Interviewer: The target is an archaeal HIT family protein: MVEDECIFCKIVAGEIPSFKIYEDQNFVAFLDVFPVSEGHALIIPKTHYRWVWDLPNDLYAEYWIVAKKVAKFLQEKLSADFVQVYVEGSQISHAHIWLIPRVFGGSGINRMRFSSDEERMNFVKKAHEKIGILK

The starting minibinder is: GPEMVRMGGALIPAEDVAFLKRTARYIRKSRNEYSRRVLMVFLKARLPEKFPLKEGASLPIEVEPGPDNLTEEQESAEVAKLVAKAKAAWEASQ

Designer: Every structure and every shift in binding here comes from prediction, not measurement.

Interviewer: What happens with arginine in place of the binder's Tyr26?

Designer: Predicted binding is unchanged, so the tyrosine stays. From the first helix, it lies against the target's Lys10 and Ile16 and hydrogen bonds to Glu15. Arginine forms salt bridges with the target's Glu5 and Glu15, but loses the packing and brings its positive charge near Lys10. The gains and losses may cancel.

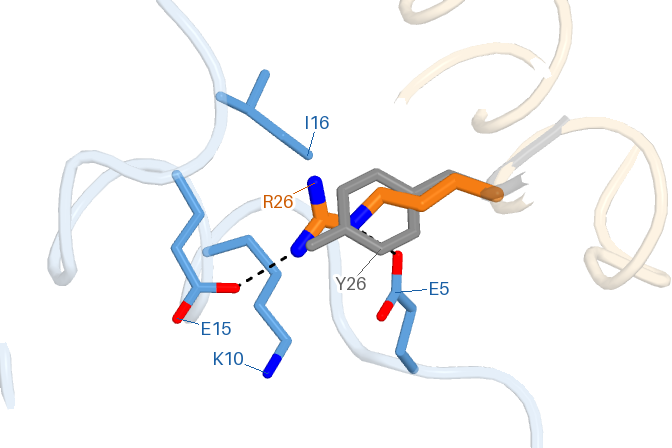
Arginine (orange) in place of the binder's Tyr26 (gray), with the target's Glu5, Lys10, Glu15 and Ile16 in blue. In every panel, a dashed line is a polar contact in that particular model; only those that persist from model to model count as bonds in the text.

Interviewer: And phenylalanine in place of Tyr34, with serine in place of Leu59?

Designer: Predicted affinity holds level, and the pair is not kept. On the binder's second helix, the new ring still meets the target's own Phe34, along with Gln91, Ile92 and Arg111, but has no hydroxyl to bond with Asp32. In a binder loop, Ser59 gains a backbone hydrogen bond to the target's Glu118.

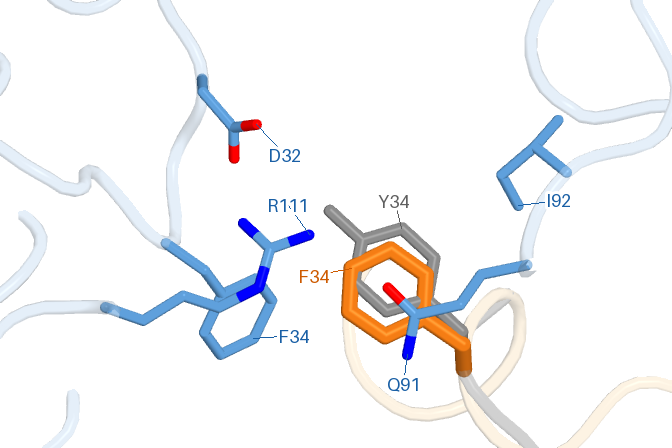
Phenylalanine in place of Tyr34, with the target's Asp32, Phe34, Gln91, Ile92 and Arg111.

Interviewer: What about glutamate in place of Lys54?

Designer: Predicted binding is unaffected, and the lysine remains. Neither side chain makes lasting contact with the target from this loop position, which probably explains why reversing the charge matters so little.

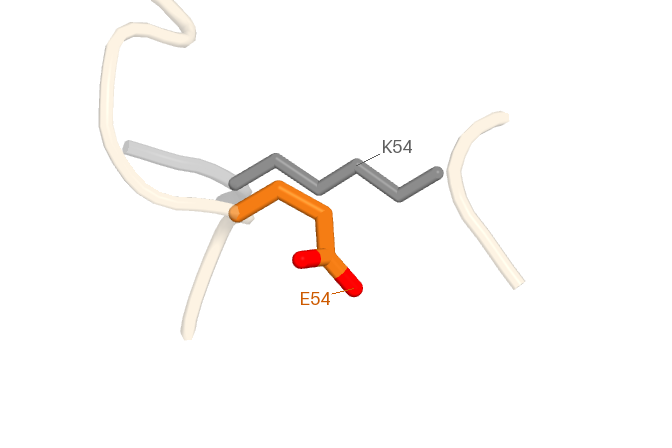
Glutamate in place of Lys54, with no target residue near enough to draw.

Interviewer: Suppose the only change is phenylalanine in place of Tyr34.

Designer: Predicted binding is improved, and this becomes the best design so far. The ring keeps the same neighbors and gives up only the hydrogen bond to the target's Asp32. Perhaps that bond does not repay the cost of taking a hydroxyl out of water. The result also suggests that Ser59 offset the benefit in the earlier pair.

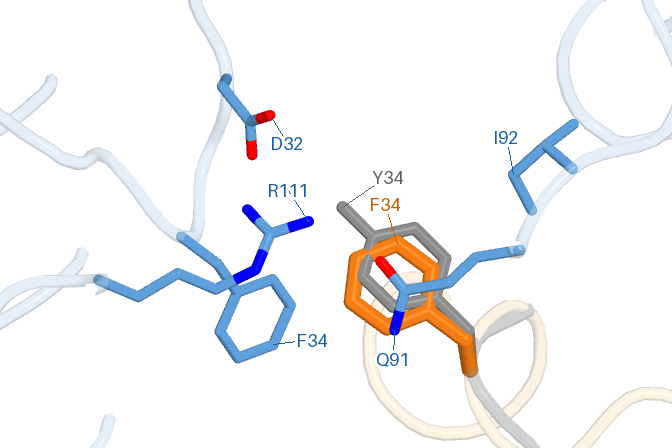
Phenylalanine in place of Tyr34, among the target's Asp32, Phe34, Gln91, Ile92 and Arg111.

Interviewer: How does arginine in place of Val41 fare?

Designer: Predicted affinity decreases sharply, so the mutant is dropped. Valine, on the second helix, rests against the target's Phe34, Asp117 and Arg120. With arginine there is no reliable model of the complex, so I can't describe new contacts. A positive charge may be hard to accommodate in a partly nonpolar site beside the target's Arg120.

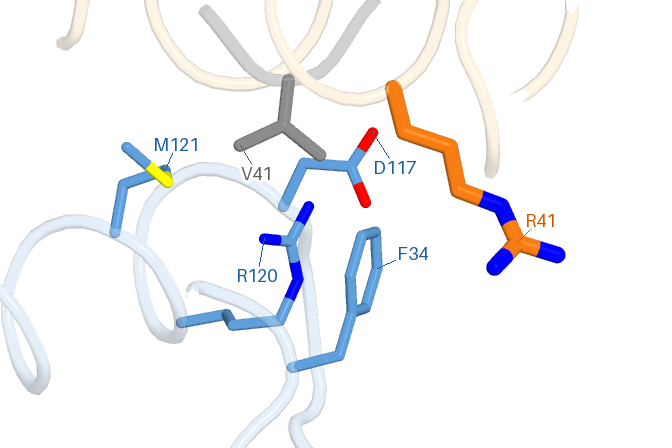
Arginine in place of Val41, with the target's Phe34, Asp117, Arg120 and Met121.

Interviewer: Take phenylalanine in place of Tyr26, plus glutamate in place of Gln74.

Designer: Predicted binding is unchanged, and neither is adopted. Phe26 loses the hydrogen bond to the target's Glu15 but lies against that residue, Lys10 and Ile16, so the bond looks dispensable. Position 74, on the binder's third helix, has no lasting target contact either way.

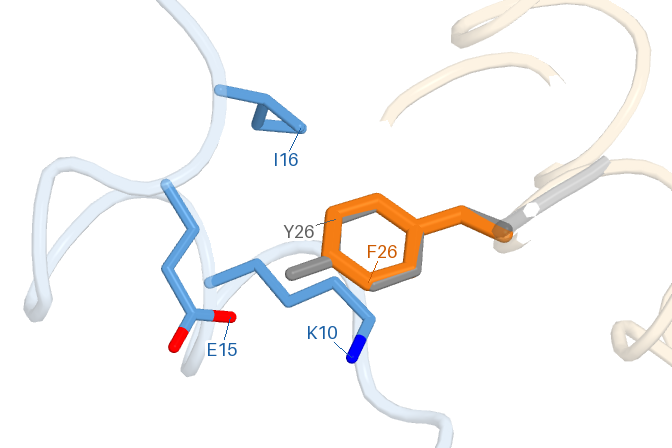
Phenylalanine in place of Tyr26, with the target's Lys10, Glu15 and Ile16.

Interviewer: What comes of alanine in place of Pro48 and glycine in place of Ala57?

Designer: Predicted affinity increases, and both join the best design so far. The local contacts don't explain it. Position 48, in the second helix, stays clear of the target, and loop position 57 only grazes the target's Ser116 and Glu118 before and after. Alanine generally suits a helix better than proline, and glycine allows more backbone shapes, but neither change can be credited alone.

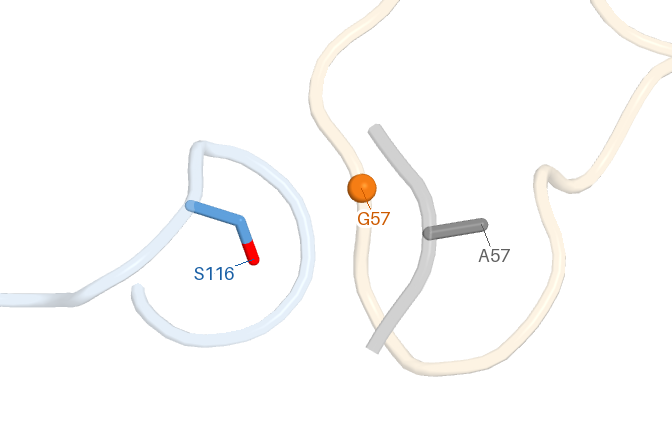
Glycine in place of Ala57, near the target's Ser116.

Interviewer: And isoleucine in place of the binder's Phe34, with tyrosine in place of Lys44?

Designer: Predicted binding is greatly reduced, so both are discarded. Isoleucine still touches the target's Gln91 and Ile92, but no longer its Phe34 or Arg111. Farther along the second helix, Tyr44 leans on the target's Asp117 without the salt bridge that lysine makes. Either loss, or both, could be responsible.

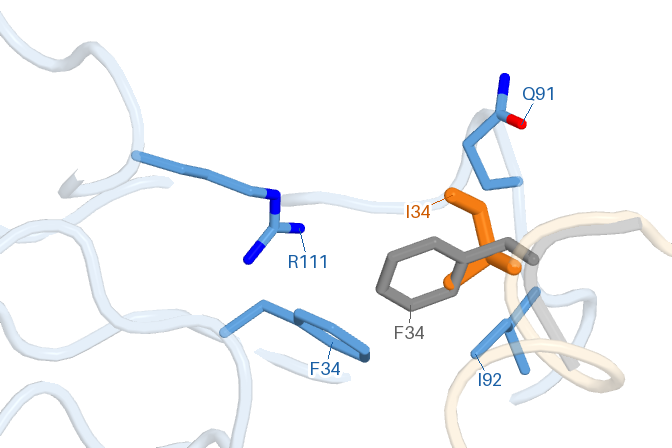
Isoleucine in place of the binder's Phe34, with the target's Phe34, Gln91, Ile92 and Arg111.

Interviewer: What does isoleucine in place of Asn32 do?

Designer: It reduces predicted binding, and the asparagine stays. In the loop leading into the second helix, Asn32 hydrogen bonds to the backbone of the target's Gln91. Isoleucine's side chain cannot do that, and it only brushes Gln91 and Ile92. A useful polar bond seems to be lost for little packing in return.

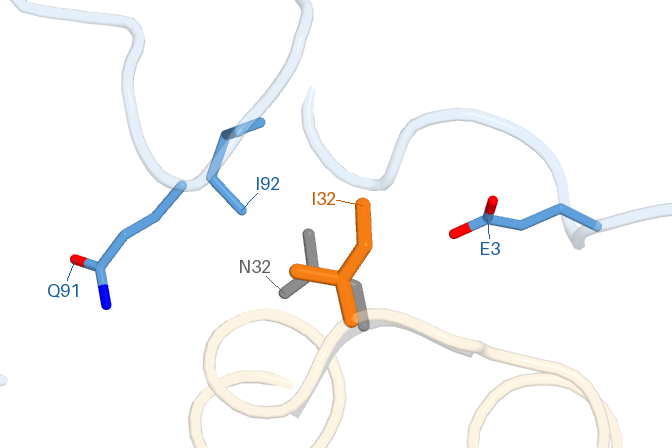
Isoleucine in place of Asn32, with the target's Glu3, Gln91 and Ile92.

Interviewer: How about lysine in place of Glu55?

Designer: Predicted affinity stays about the same, and the change is not kept. The glutamate in this loop has no regular partner on the target, and lysine just skims the target's Glu118. Opposite charges apparently add little when they meet so loosely.

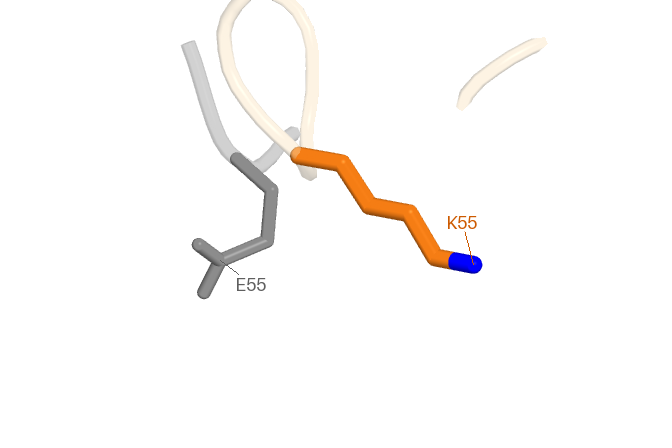
Lysine in place of Glu55, with no target residue close enough to show.

Interviewer: What does arginine in place of Tyr26 do in the best design so far?

Designer: Predicted binding is again unchanged, so tyrosine remains. Arginine pairs with the target's Glu5 and Glu15 but sits near Lys10 and leaves Ile16. The binder's Arg22 also loses its hold on the target's Glu15. The salt bridges seem only to replace what is given up.

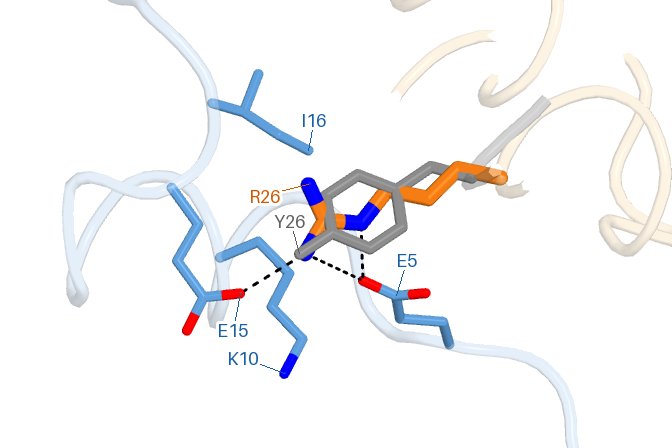
Arginine in place of Tyr26, beside the target's Glu5, Lys10, Glu15 and Ile16.

Interviewer: And lysine in place of Arg22, with glutamate in place of Tyr26?

Designer: Predicted affinity decreases, and the pair is set aside. On the first helix, Lys22 preserves arginine's contacts with the target's Glu15, including the hydrogen bond to its backbone. Glu26 gains a salt bridge to the target's Lys10 but loses Glu15 and Ile16. An acid may sit poorly near the target's glutamates, though this mutant doesn't separate the changes. The binder's Ser58 also loses its hydrogen bonds to the target's Asp117.

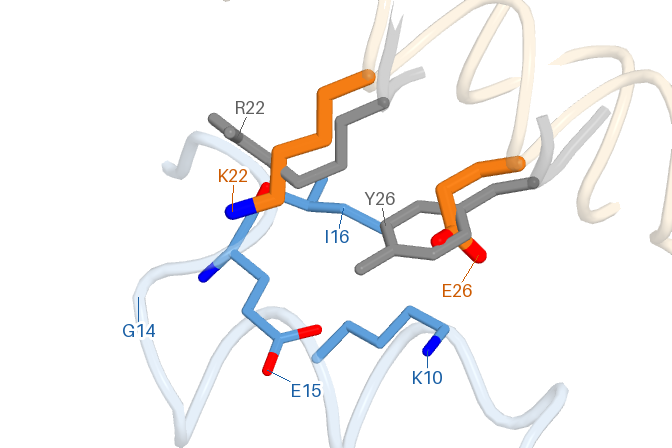
Lysine in place of Arg22 and glutamate in place of Tyr26, with the target's Lys10, Gly14, Glu15 and Ile16.

Interviewer: What happens with arginine in place of Phe42?

Designer: Predicted binding is much reduced, so phenylalanine stays. From the second helix, its ring covers a hydrophobic patch made of the target's Pro17, Phe19, Val33 and Met121. Arginine instead touches Ile16 and hydrogen bonds to the backbone of Pro17. That is probably poor compensation for losing the nonpolar packing and bringing a charge to the patch.

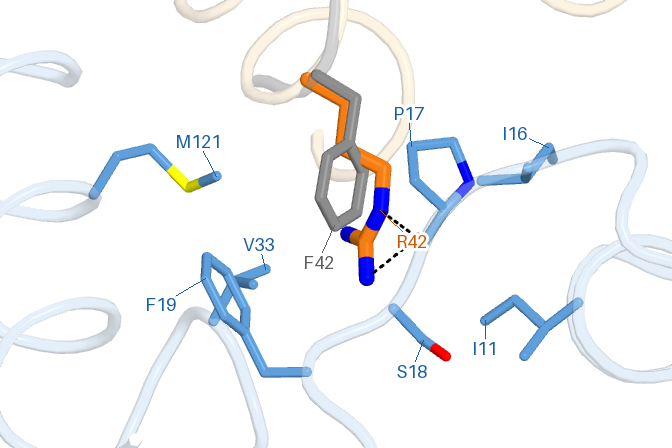
Arginine in place of Phe42, with the target's Ile16, Pro17, Phe19, Val33 and Met121.

Interviewer: And tyrosine in place of Ser35?

Designer: There is a large decrease in predicted affinity, and serine is retained. This small residue on the second helix sits against the target's Ile7. Tyrosine reaches Cys6 and Ile92 as well, but the binder's Val41 loses the target's Val33, and the binder's Phe42 loses the target's Phe19. The bulky ring likely nudges the helix out of its fit.

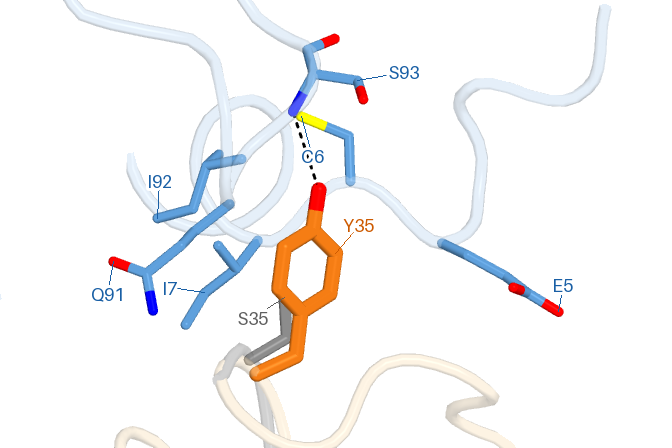
Tyrosine in place of Ser35, with the target's Cys6, Ile7 and Ile92.

Interviewer: What about leucine in place of the binder's Phe34?

Designer: Predicted binding is essentially unchanged, and phenylalanine is kept. Leucine loses the target's Arg111 but holds its Phe34, Gln91 and Ile92, so an aromatic ring appears unnecessary. The earlier isoleucine missed the target's Phe34, which may matter, although that mutant also carried Tyr44.

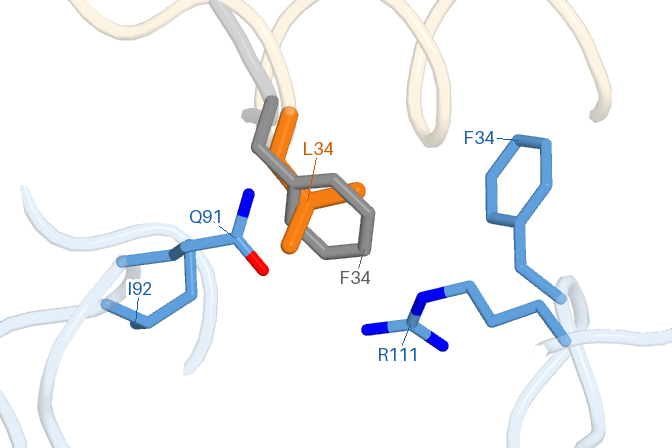
Leucine in place of the binder's Phe34, with the target's Phe34, Gln91, Ile92 and Arg111.

Interviewer: How does tyrosine in place of Val41 turn out?

Designer: Predicted binding is improved, making this the best design so far. Valine touches the target's Val33 and Phe34, whereas tyrosine spans its Phe19, Val33, Arg120 and Met121. The binder's loop also engages differently: Leu53 meets the target's Asp117 and Glu118, and Gly57 forms a backbone hydrogen bond with Glu118. Given the arginine result, the site seems to welcome bulk when it is uncharged and largely nonpolar.

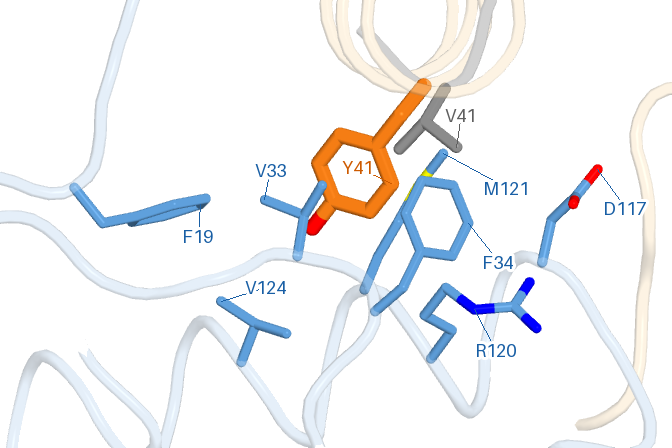
Tyrosine in place of Val41, with the target's Phe19, Val33, Phe34, Arg120 and Met121.

Interviewer: And asparagine in place of Ser58, with glutamine in place of Leu59?

Designer: Predicted affinity barely moves, so neither is carried forward. Both loop positions keep their hydrogen bonds to the target's Asp117, and Asn58 adds contact with Ser116. Position 59 bonds through its backbone, which may be why it accepts this different side chain.

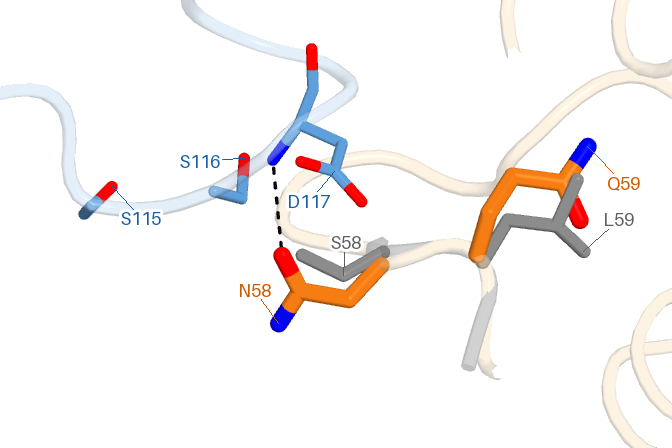
Asparagine in place of Ser58 and glutamine in place of Leu59, with the target's Ser115, Ser116 and Asp117.

Interviewer: What does alanine in place of Tyr41 give?

Designer: Predicted binding is reduced, and tyrosine stays. Alanine reaches only the target's Phe34, giving up Phe19, Val33, Arg120 and Met121. The binder's Leu53 also loses the target's Asp117 and Glu118. This supports the idea that the large ring fills useful space.

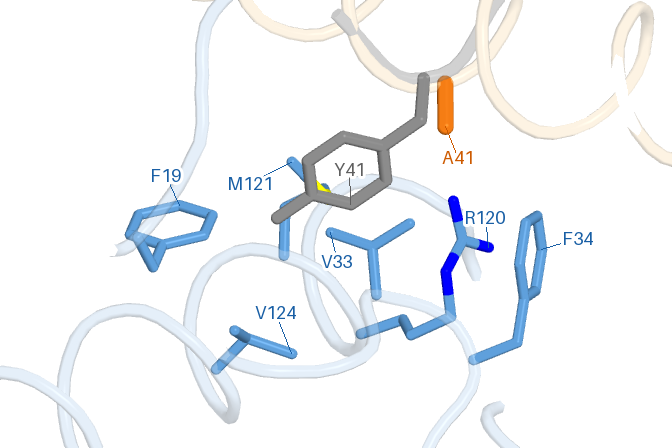
Alanine in place of Tyr41, with the target's Phe19, Val33, Phe34, Arg120 and Met121.

Interviewer: Which design is best overall?

Designer: The one with phenylalanine in place of Tyr34, tyrosine in place of Val41, alanine in place of Pro48 and glycine in place of Ala57. Its modelled interface is confident, and predicted binding is greatly improved over the start.

Its sequence is: GPEMVRMGGALIPAEDVAFLKRTARYIRKSRNEFSRRVLMYFLKARLAEKFPLKEGGSLPIEVEPGPDNLTEEQESAEVAKLVAKAKAAWEASQ

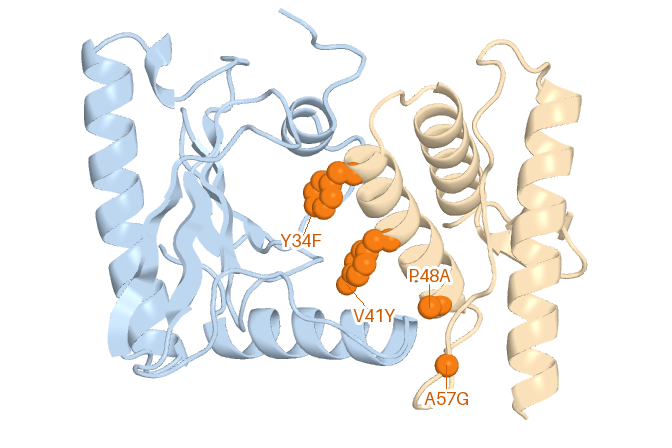
The final complex, with the target pale blue, the binder pale orange and side chains that differ from the start as orange spheres.

Interviewer: So what does this target want from a binder?

Designer: The predictions favor a largely hydrophobic face on the binder's second helix. That means phenylalanine or leucine at 34 against the target's Phe34 and Ile92, tyrosine at 41 reaching its Phe19 and Met121, and phenylalanine at 42 over its Pro17, Phe19 and Val33. Position 35 does better small, facing the target's Ile7.

Around that face, they favor the binder's Asn32 bonding to the backbone of the target's Gln91, and Ala48 together with Gly57. The best design also pairs Lys44 with the target's Asp117 and lays a loop along Asp117 and Glu118, though neither feature is tested alone. Binder position 26 accepts tyrosine, phenylalanine or arginine, and reversing the charge at 54 or 55 makes little difference.

They count against arginine at 41 or 42, alanine at 41, a bulky ring at 35 and isoleucine at 32. Ile34 with Tyr44, and Lys22 with Glu26, are also pairs to avoid in the binder.